Study questions: an antibody Fv against the YncA acyltransferase

The target is L-amino acid N-acyltransferase YncA from Paenibacillus, an enzyme that transfers an acyl group to an amino acid's nitrogen. The surface the binder covers is mixed. It has aromatic residues (Y82, Y84, F114, Y119), positive charges (R4, R83, R120, K142), acids (E58, D85, E117, E145) and a glycine-containing stretch from G162 to D165. The binder is an antibody Fv, with heavy chain HC and light chain LC. Binder residues always carry one of those labels, and the rest belong to the target. Numbering runs sequentially along each chain.

Structures and outcomes alike are computed here, not measured, so experiments could tell a different story.

Target sequence: MIRRAEATDAEAIAQVHVASWQSTYRGIVPDIYLDNMSVERRVEYWGSILSKPLYEHELIVLEQQGQVVGFANGGPNRERKYRYDAEIYALYLLQRVQGQGYGKAMVHQLIESFSREGYRSMLVWALKDNPAVQFYERLGAKPIEQKEIMIGGIALMECALGWGDLTAAL

Starting binder: VH: QVQLQESGPGLVKPSQTLSLTCTVSGYSSTSIVFDNWIRQHPGKGLEWIGYINSDGATFYNPSLKSRVTISRDTSKNQFSLKLSSVTAADTAVYYCARVEGDKQYWGQGTLVTVSS VL: DVVMTQSPLSLPVTLGQPASISCRSSQSLKKRFVPKNVEWFQQRPGQSPRLLIYGTSDRASGVPDRFSGSGSGTDFTLKISRVEAEDVGVYYCYQYLRSPDTFGQGTKLEIK

A model of the two together, with the target as the first chain:
Amino acid sequence: MIRRAEATDAEAIAQVHVASWQSTYRGIVPDIYLDNMSVERRVEYWGSILSKPLYEHELIVLEQQGQVVGFANGGPNRERKYRYDAEIYALYLLQRVQGQGYGKAMVHQLIESFSREGYRSMLVWALKDNPAVQFYERLGAKPIEQKEIMIGGIALMECALGWGDLTAAL
Amino acid sequence: QVQLQESGPGLVKPSQTLSLTCTVSGYSSTSIVFDNWIRQHPGKGLEWIGYINSDGATFYNPSLKSRVTISRDTSKNQFSLKLSSVTAADTAVYYCARVEGDKQYWGQGTLVTVSS
Amino acid sequence: DVVMTQSPLSLPVTLGQPASISCRSSQSLKKRFVPKNVEWFQQRPGQSPRLLIYGTSDRASGVPDRFSGSGSGTDFTLKISRVEAEDVGVYYCYQYLRSPDTFGQGTKLEIK
């Protein structure tokens, strides 16, 4: 079941966030960085986001058998100088629920939310070596920019992928 | 610095297709761009025609949508406007413009007159 | 379509005095997440339009700080704190949040 996140989901979202990073980025991001990720810091972060009376962005969770096993977060494009209206900030699933169409369903729900608000376009950044690049491309996103980013003391390439017409992406 | 220049015929006969090309020169700091066509009728204000974004998606003014095609040729650093079935009401100065973050670059404009 | 209505359409101003141009949209331009999709342009006599303000209130590169933009919802304003001779021209507001993109009808700023 995909639903809007609630304040009580902060710990579950944080656990998914850390676990998904560790499973996705092993072999891409340095092990010491992954092993030192703090669930407690992520609880504080997501708790802060969820404590606000009005959301400034969209945050949804995937729930199975009463457990949060994935989440997606999006909102206005954070680099306001680009005219892509919206951005996916995060999309993570526990490894055991991947490959079953849930990621697609969550992206489509973000697209529906942004289209309802009149947004024309959406952008996502992903590490070039992340399999998610191919996932976004299958959903109709196209590569449009690359930049270097430092994670754990090493340089990695990050790709921007975009949906230029959200009505066509549904 | 990016520079834009419109080119194409200044006189087009009614019922024909108006065809303009915008040539982009200079250095761009990003590949995320929105390439626009805007027109200005004699003695009037500005009217947005449409744009093509960096991934090739197009958006057109609904009042013109059935007659407008905007396309891009990245190998020549050009983007183009075709407006079919023109009438005297399409007489205007046509501008191309590139939106690149907080910067916008406009061509000088080209007058297109639709007349027999 | 969103109609952008400018006021005044003609604005004579004495050099060194402030000027204010109003733009009203026929529909709210506030979105749940992104409220800042109004731009202001200057078109000097015989020239192409030039971006002054983007995101409702942010000055474009190279624009003097005497220009400022503000507003939300349906009401937007461009202000010039001290008008200079080079400010003569036509000023347009513009929105691109709701399709199709639309311009205001223009405000002609003249000295005296």
């Amino acid at each position: 079941m995909i639903r809007r996140a609630e304040a009580t989901d902060a710990e579950a979202i944080a656990q998914v966030h850390v676990a998904s990073w560790q499973s996705t980025y092993r072999g891409i991001v340095p092990d010491i960085y992954l092993d030192n990720m703090s669930v407690e810091r992520r609880v504080e972060y997501w708790g802060s986001i969820l404590s606000k009376p009005l959301y400034e962005h969209e945050l949804i969770v995937l729930e199975q058998q009463g457990q949060v096993v994935g989440f997606a977060n999006g909102g206005p494009n954070r680099e306001r100088k680009y005219r892509y209206d919206a951005e996916i900030y995060a999309l993570y699933l526990l490894q055991r629920v991947q490959g079953q169409g849930y990621g697609k369903a969550m992206v489509h729900q973000l697209i529906e939310s942004f289209s309802r608000e009149g947004y024309r376009s959406m952008l996502v950044w992903a590490l070039k070596d992340n399999p998610a690049v191919q996932f976004y491309e299958r959903l109709g996103a196209k590569p449009i920019e690359q930049k270097e980013i430092m994670i754990g003391g090493i340089a990695l390439m990050e790709c921007a992928l975009g949906w230029g017409d959200l009505t066509a992406a549904l | 610095q990016v520079q834009l220049q419109e080119s194409g015929p200044g006189l087009v006969k009614p019922s024909q297709t108006l065809s303009l090309t915008c040539t982009v020169s200079g250095y761009s700091s990003t590949s995320i761009v929105f390439d626009n066509w805007i027109r200005q009728h004699p003695g009037k204000g500005l009217e947005w025609i449409g744009y093509i974004n960096s991934d090739g998606a197009t958006f057109y003014n609904p009042s013109l949508k059935s007659r407008v095609t905007i396309s891009r040729d990245t190998s020549k650093n050009q983007f183009s406007l075709k407006l079919s079935s023109v009438t005297a009401a399409d007489t205007a100065v046509y501008y191309c413009a590139r939106v690149e973050g907080d910067k916008q670059y406009w061509g000088q404009g080209t007058l297109v007159t639709v007349s027999s | 379509d969103v109609v952008m209505t400018q006021s005044p359409l003609s604005l004579p101003v004495t050099l060194g005095q402030p000027a204010s141009i109003s733009c009203r949209s026929s529909q709210s331009l506030k979105k749940r997440f992104v409220p800042k999709n109004v731009e202001w342009f200057q078109q000097r006599p015989g020239q192409s339009p030039r971006l002054l303000i983007y995101g409702t209130s942010d000055r474009a590169s190279g624009v003097p700080d005497r220009f400022s933009g503000s507003g939300s919802g349906t009401d937007f304003t461009l202000k010039i704190s001290r008008v200079e001779a080079e400010d003569v021209g036509v000023y347009y507001c513009y929105q691109y949040l709701r399709s199709p993109d639309t311009f205001g009808q223009g405000t002609k700023l003249e000295i005296k």

Each mutant is compared with the working design, which is the best design so far.

Mutant 1. Q: HC D55 sits in CDR-H2. Its side chain hydrogen-bonds to the backbone of G164, and it also lies against K142, with a backbone hydrogen bond to that lysine. If HC D55N were made, would binding to the target suffer?
A: No, binding is predicted to improve, and N55 joins the working design. The new side chain hydrogen-bonds to Y84 and to the backbone of G162, and it rests against G164. HC S54 gives up its own hydrogen bond to Y84. A likely reason is that the neutral amide suits this polar, glycine-containing stretch better than a full negative charge, even with K142 nearby.

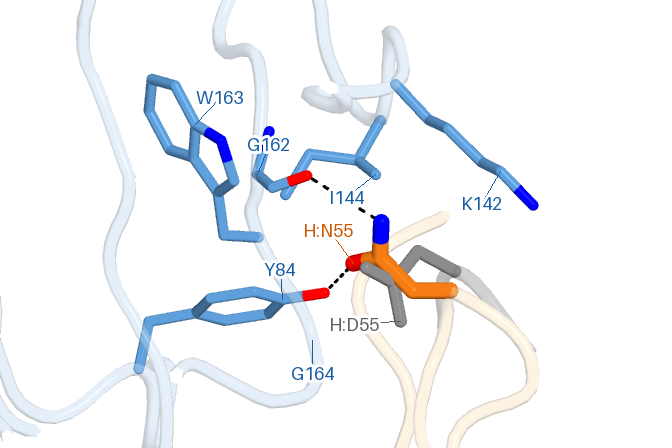
HC D55N, with the old side chain in gray, the new one in orange and target residues, including Y84, K142, G162 and G164, in blue. Each close-up shows one of several predicted models, with close polar atoms joined by dashes; a bond that most other predictions lack is treated as absent in the text.

Mutant 2. Q: LC F33, in CDR-L1, fills a patch made by E56, H57, E58, P76, F114 and Y119. Is the LC F33L variant predicted to strengthen or weaken binding to the target?
A: Predicted to weaken it, so F33 stays. L33 still touches H57, P76, F114 and Y119, and its backbone bonds to Y55 and Y119, but it no longer reaches E56 or E58. HC Y51 gains a hydrogen bond to R120. The smaller, non-aromatic side chain probably fills this patch less well in the present design.

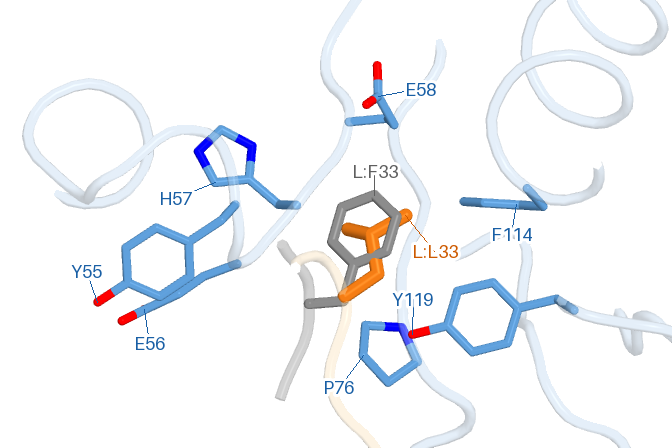
LC F33L beside target residues E56, H57, P76, F114 and Y119.

Mutant 3. Q: Two CDR-H1 and CDR-H2 residues change together. HC F34 lies against R83 and Y84, while the HC N53 side chain hydrogen-bonds to the backbone of G164. Is the HC F34M, N53T variant predicted to be the better binder here?
A: No, it is predicted to be far worse, and both replacements are dropped. The model settles on no reliable placement for the pair, so there are no new contacts to explain the fall. Nor can the loss be assigned to either replacement.

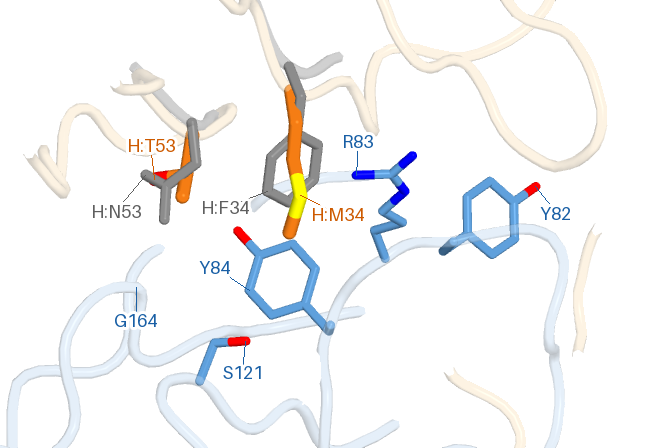
HC F34M and N53T near target residues R83, Y84 and G164.

Mutant 4. Q: HC Y51, in CDR-H2, only grazes R120. LC D101, in CDR-L3, forms a salt bridge with the same arginine. What's the binding verdict on HC Y51D with LC D101E?
A: Unfavorable: weaker binding is predicted, and the working design is unchanged. Both new acids form salt bridges with R120, yet LC Y96 loses its backbone hydrogen bond there. Since R120 already has an acidic partner, a second one may add little. The trial cannot say which replacement does the harm.

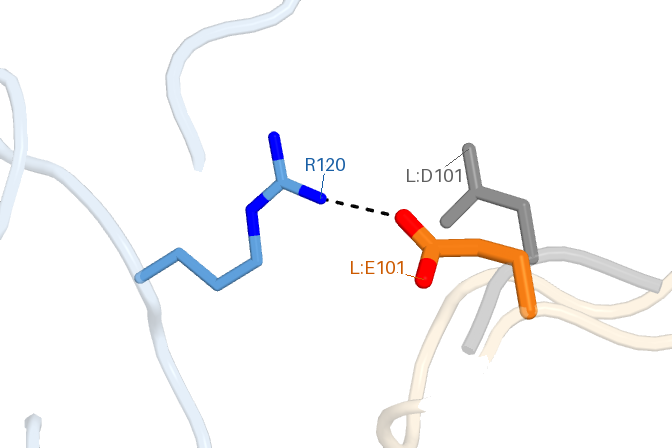
LC D101E facing target residue R120.

Mutant 5. Q: HC F59, in CDR-H2, rests against R120 and D165. LC R32, in CDR-L1, forms a salt bridge with E58 although the like-charged R4 is close by. Does HC F59L with LC R32K reduce the binder's affinity for the target?
A: Yes, the predicted affinity drops a long way, and neither replacement is kept. The modelled complex has no dependable arrangement, so the contacts offer no explanation, and the two effects remain tangled.

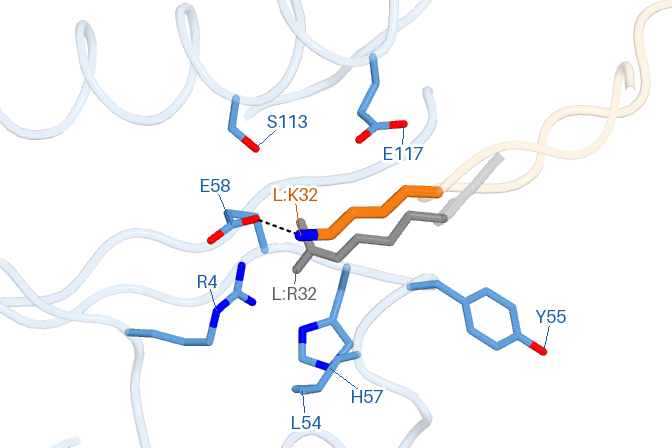
LC R32K among target residues R4, Y55, H57, E58 and E117.

Mutant 6. Q: LC F33 still covers E56, H57, E58, P76, F114 and Y119. If LC F33A were made, would binding to the target suffer?
A: Yes, and the predicted loss is large, so phenylalanine remains. No trustworthy pose emerges for the mutant. Alanine is probably too small to fill the space the ring occupies, which agrees with the milder predicted loss for leucine in this same design.

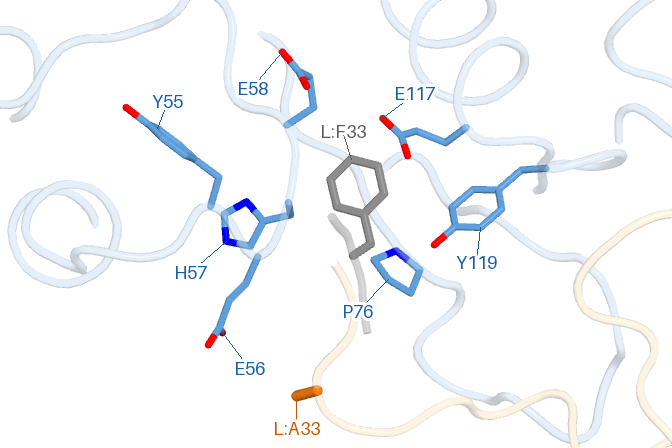
LC F33A, laid onto the earlier design's pose, near target residues E56, H57, P76 and Y119.

Mutant 7. Q: HC T30, in CDR-H1, hydrogen-bonds to E145. HC G101, in CDR-H3, makes only slight contact with K81. Is the HC T30S, G101A variant predicted to strengthen or weaken binding to the target?
A: Predicted to weaken it severely, so both original residues stay. Once more the model finds no reliable position for the binder. Serine keeps the hydroxyl and alanine adds very little bulk, so the size of the fall is unexplained, and the two replacements cannot be separated.

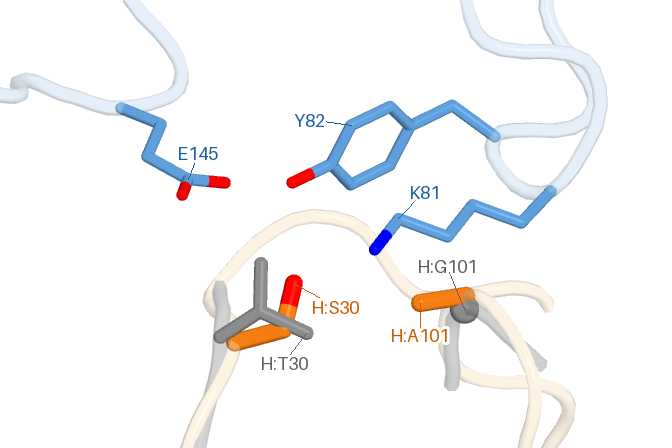
HC T30S and G101A near target residues K81, Y82 and E145.

Mutant 8. Q: HC F34, in CDR-H1, is changed alone this time. It lies against R83 and Y84. Is the HC F34E variant predicted to be the better binder here?
A: No, it is predicted worse, and F34 is retained. E34 gains a salt bridge with R83 but loses its contact with Y84, while HC Y51 picks up a hydrogen bond to R120. The new charge pair probably does not repay the loss of an aromatic surface beside Y84.

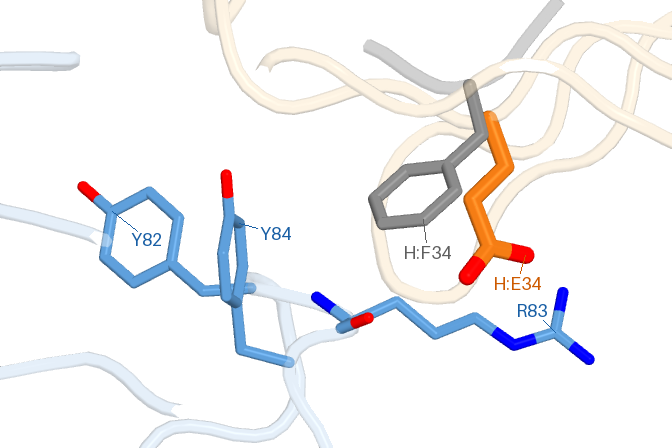
HC F34E beside target residues Y82, R83 and Y84.

Mutant 9. Q: HC D102, in CDR-H3, comes just within reach of K81. LC R32 holds its salt bridge with E58, near R4. What's the binding verdict on HC D102V with LC R32T?
A: Unfavorable: much weaker binding is predicted, and the working design stands. There is no dependable pose to read. Threonine carries no charge to pair with E58, which may contribute, but the valine replacement could matter too.

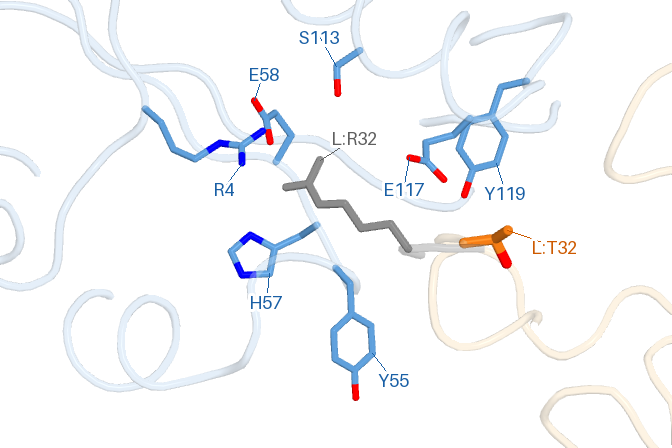
LC R32T near target residues R4, H57, E58 and E117.

Mutant 10. Q: HC Y51 makes only light contact with R120. Does HC Y51W reduce the binder's affinity for the target?
A: Yes, the predicted affinity falls, and tyrosine stays. W51 actually rests more fully against R120, so the listed contacts do not explain the loss. More contact with one residue need not mean a better predicted complex.

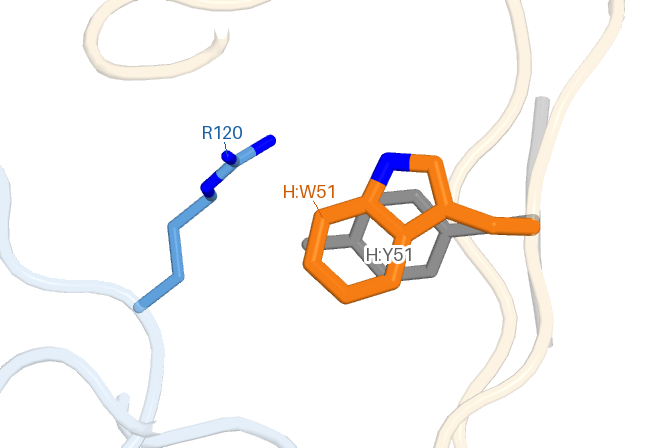
HC Y51W against target residue R120.

Mutant 11. Q: HC Q104 in CDR-H3 and LC Y94 in CDR-L3 both touch R83 lightly. If HC Q104E and LC Y94L were made, would binding to the target suffer?
A: Yes, binding is predicted to suffer, and both replacements are set aside. E104 still only brushes R83, and L94 has no lasting contact with the target. LC F33 gains a backbone hydrogen bond to Y119. Leucine lacks the polar hydroxyl that tyrosine can offer near R83, a possible reason, though the trial does not isolate it.

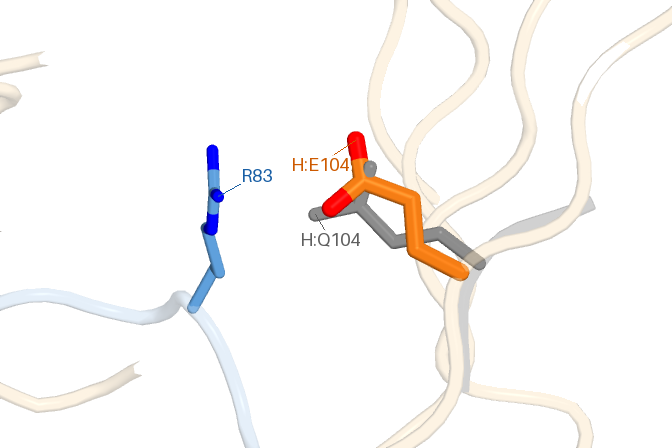
HC Q104E near target residue R83.

Mutant 12. Q: LC R32, paired with E58 and close to R4, is now replaced on its own. Is the LC R32K variant predicted to strengthen or weaken binding to the target?
A: Predicted to weaken it, so arginine is kept. K32 preserves the salt bridge with E58, touches Y55 and E117, and has a backbone-to-backbone hydrogen bond with E56. HC A57 also reaches D165, and LC F33 reaches G75. Positive charge alone therefore seems insufficient; arginine's larger, multiply hydrogen-bonding group may suit the site better. The drop is smaller than when HC F59L came along, so R32K alone does not account for that larger loss.

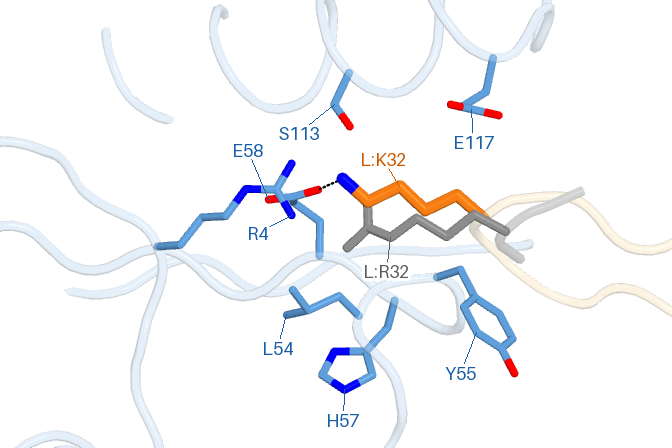
LC R32K, made alone, among target residues R4, Y55, E58 and E117.

Mutant 13. Q: HC I32, in CDR-H1, sits against Y82, Y84, I144 and E145. LC K31, in CDR-L1, lies along E117 and its side chain hydrogen-bonds to that residue's backbone. Is the HC I32L, LC K31G variant predicted to be the better binder here?
A: No, it is predicted far worse, and neither replacement is carried forward. The model gives no reliable pose. Glycine removes the whole positive side chain beside E117, a plausible source of loss, but the leucine change is not ruled out.

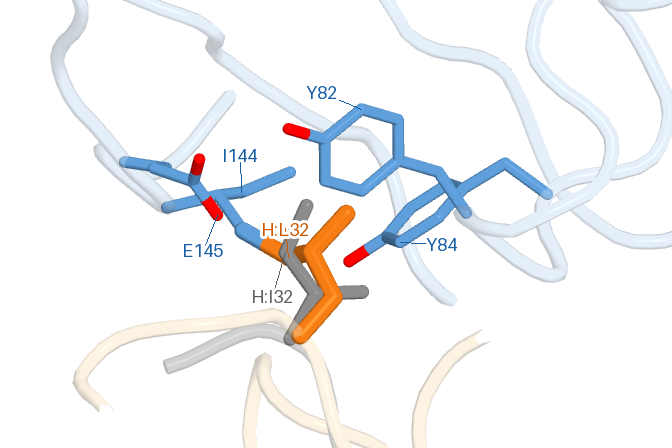
HC I32L near target residues Y82, Y84, I144 and E145.

Mutant 14. Q: LC F33 fills its patch around H57, F114 and Y119, along with E56, E58 and P76, while LC Y94 lightly touches R83. What's the binding verdict on LC F33L with Y94L?
A: Unfavorable: weaker binding is predicted, and the working design holds. L33 touches only E56, E117 and Y119, and L94 has no steady partner. HC Y51 gains a hydrogen bond to R120, and LC D101 a salt bridge with R83. F33L alone is already predicted to weaken this design, and adding Y94L does not rescue it.

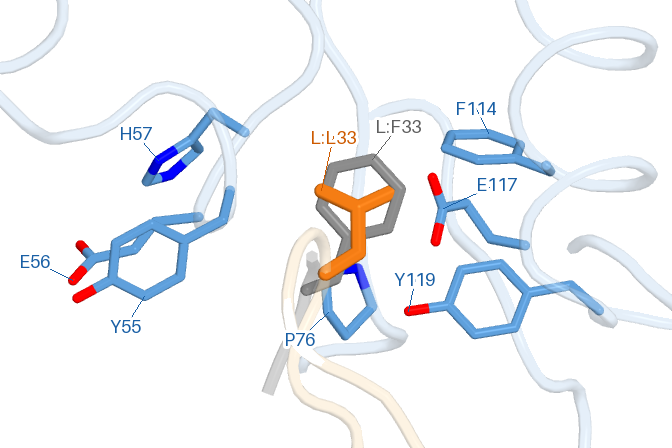
LC F33L, from the pair with Y94L, near target residues E56, H57, F114 and Y119.

Mutant 15. Q: HC F34 lies against R83 and Y84. LC Y96, in CDR-L3, rests on R83 and makes a backbone hydrogen bond to R120. Does HC F34Y with LC Y96W reduce the binder's affinity for the target?
A: No, the pair is predicted to raise it, and both replacements enter the working design. Y34 touches Y82, Y84 and D85 and hydrogen-bonds to D85. W96 covers R83 and Y84 and keeps the backbone bond to R120. Nearby, HC I32 gains a backbone hydrogen bond to E145 but leaves Y84, HC Y51 now meets Y84, HC S54 meets I144, and HC N55 loses its bond to Y84. Both positions stay aromatic, and the added hydroxyl at HC 34 probably helps by finding D85. The credit is still shared.

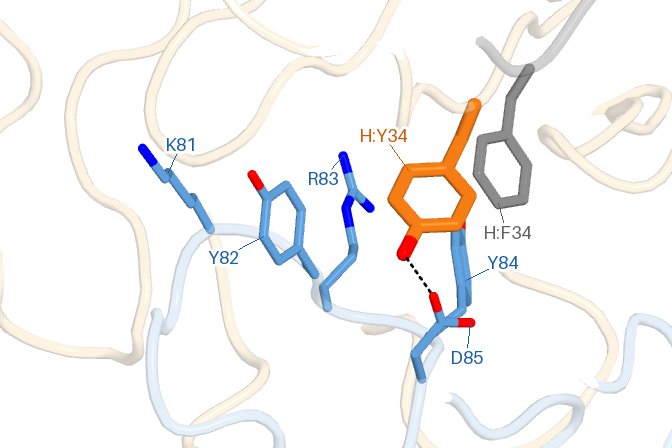
HC F34Y beside target residues Y82, R83, Y84 and D85.

Mutant 16. Q: HC S31, in CDR-H1, touches E145 and makes a backbone hydrogen bond to it. LC F33 now contacts Y55, E56, H57, E58, P76, F114, E117 and Y119, with backbone bonds to Y55 and Y119. If HC S31N and LC F33L were made, would binding to the target suffer?
A: No, binding is predicted to improve, and both replacements are carried forward. The N31 side chain hydrogen-bonds to the backbone of I144, and its backbone bond to E145 remains. L33 touches H57, E58, F114 and E117, with backbone bonds to E117 and Y119. HC I32 reaches L123 but loses its backbone bond to E145; LC P35 meets E56, LC E39 lies against R83, and LC R32 leaves E117. Asparagine's polar amide probably suits the exposed backbone at I144. Leucine was unfavorable in the earlier design, so either N31 outweighs it or the changed surroundings now tolerate it; the trial cannot tell.

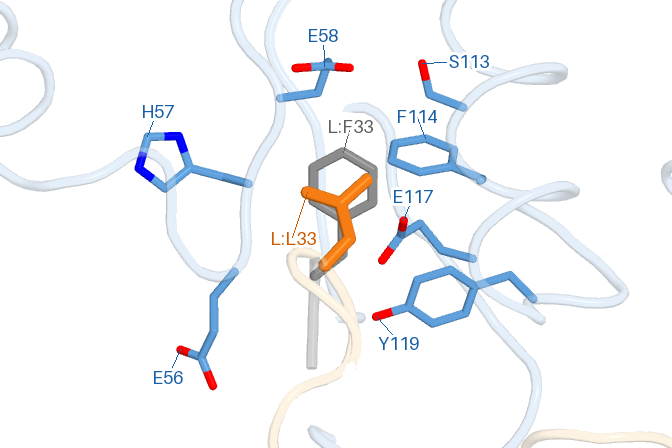
LC F33L, from the pair with HC S31N, near target residues H57, E58, F114, E117 and Y119.

Mutant 17. Q: LC R32 now has a salt bridge with E58, a side-chain hydrogen bond to the backbone of H57, backbone bonds to E56 and E117, and contact with L54, with R4 still close. LC L97, in CDR-L3, skims E117 and G118. Is the LC R32S, L97I variant predicted to strengthen or weaken binding to the target?
A: Predicted to weaken it greatly, so R32 and L97 stay. S32 only skims Y55 and E56, and I97 only G118. HC D102 and LC Y54 gain contact with K81, while HC S54 loses I144, LC P35 loses E56 and LC W96 loses Y119. Serine is short and uncharged, so it probably cannot replace arginine's pairing with E58, although L97I may share the blame.

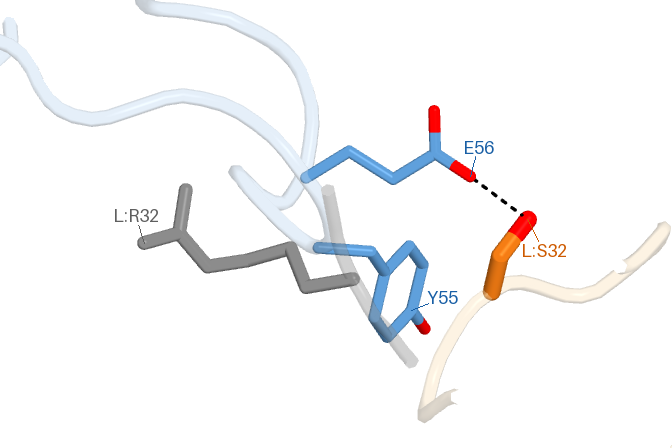
LC R32S near target residues Y55 and E56, with the old binder laid onto the new pose.

The best design overall is therefore the one from mutant 16. It carries HC S31N, F34Y and D55N with LC F33L and Y96W, and is predicted to bind far better than the starting binder.

Final binder: VH: QVQLQESGPGLVKPSQTLSLTCTVSGYSSTNIVYDNWIRQHPGKGLEWIGYINSNGATFYNPSLKSRVTISRDTSKNQFSLKLSSVTAADTAVYYCARVEGDKQYWGQGTLVTVSS VL: DVVMTQSPLSLPVTLGQPASISCRSSQSLKKRLVPKNVEWFQQRPGQSPRLLIYGTSDRASGVPDRFSGSGSGTDFTLKISRVEAEDVGVYYCYQWLRSPDTFGQGTKLEIK

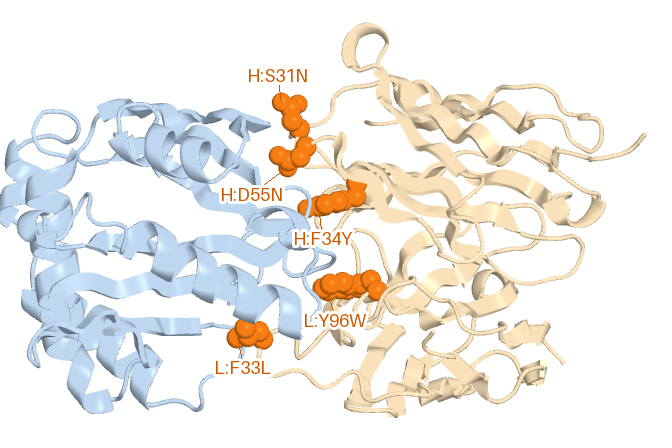
The whole final complex, target in pale blue and binder in pale orange, with the side chains that differ from the start as orange spheres.

What does this target want from a binder? The predictions favor arginine at LC 32, beside E58: lysine alone is predicted to be worse, and the threonine and serine pairs far worse. At HC 34 they favor an aromatic residue facing Y84, with tyrosine also reaching D85, though its gain is shared with tryptophan at LC 96. Glutamate there is unfavorable despite its salt bridge. Small polar amides suit the strand and loop backbones, with N55 supported on its own and N31 only alongside LC F33L. LC 33 needs a sizeable hydrophobic side chain. Alanine is predicted to be far worse, while the choice between phenylalanine and leucine seems to depend on the surrounding design. Tyrosine is the safer choice at HC 51, since both tryptophan and the aspartate pair lower predicted binding. Changes at HC T30, I32, N53, F59 and G101 and at LC K31 appear only in pairs with large predicted losses, so caution is sensible there, but no single residue can be blamed. Above all, the predictions advise against trading a well-fitted side chain for one extra charge pair or a little more contact.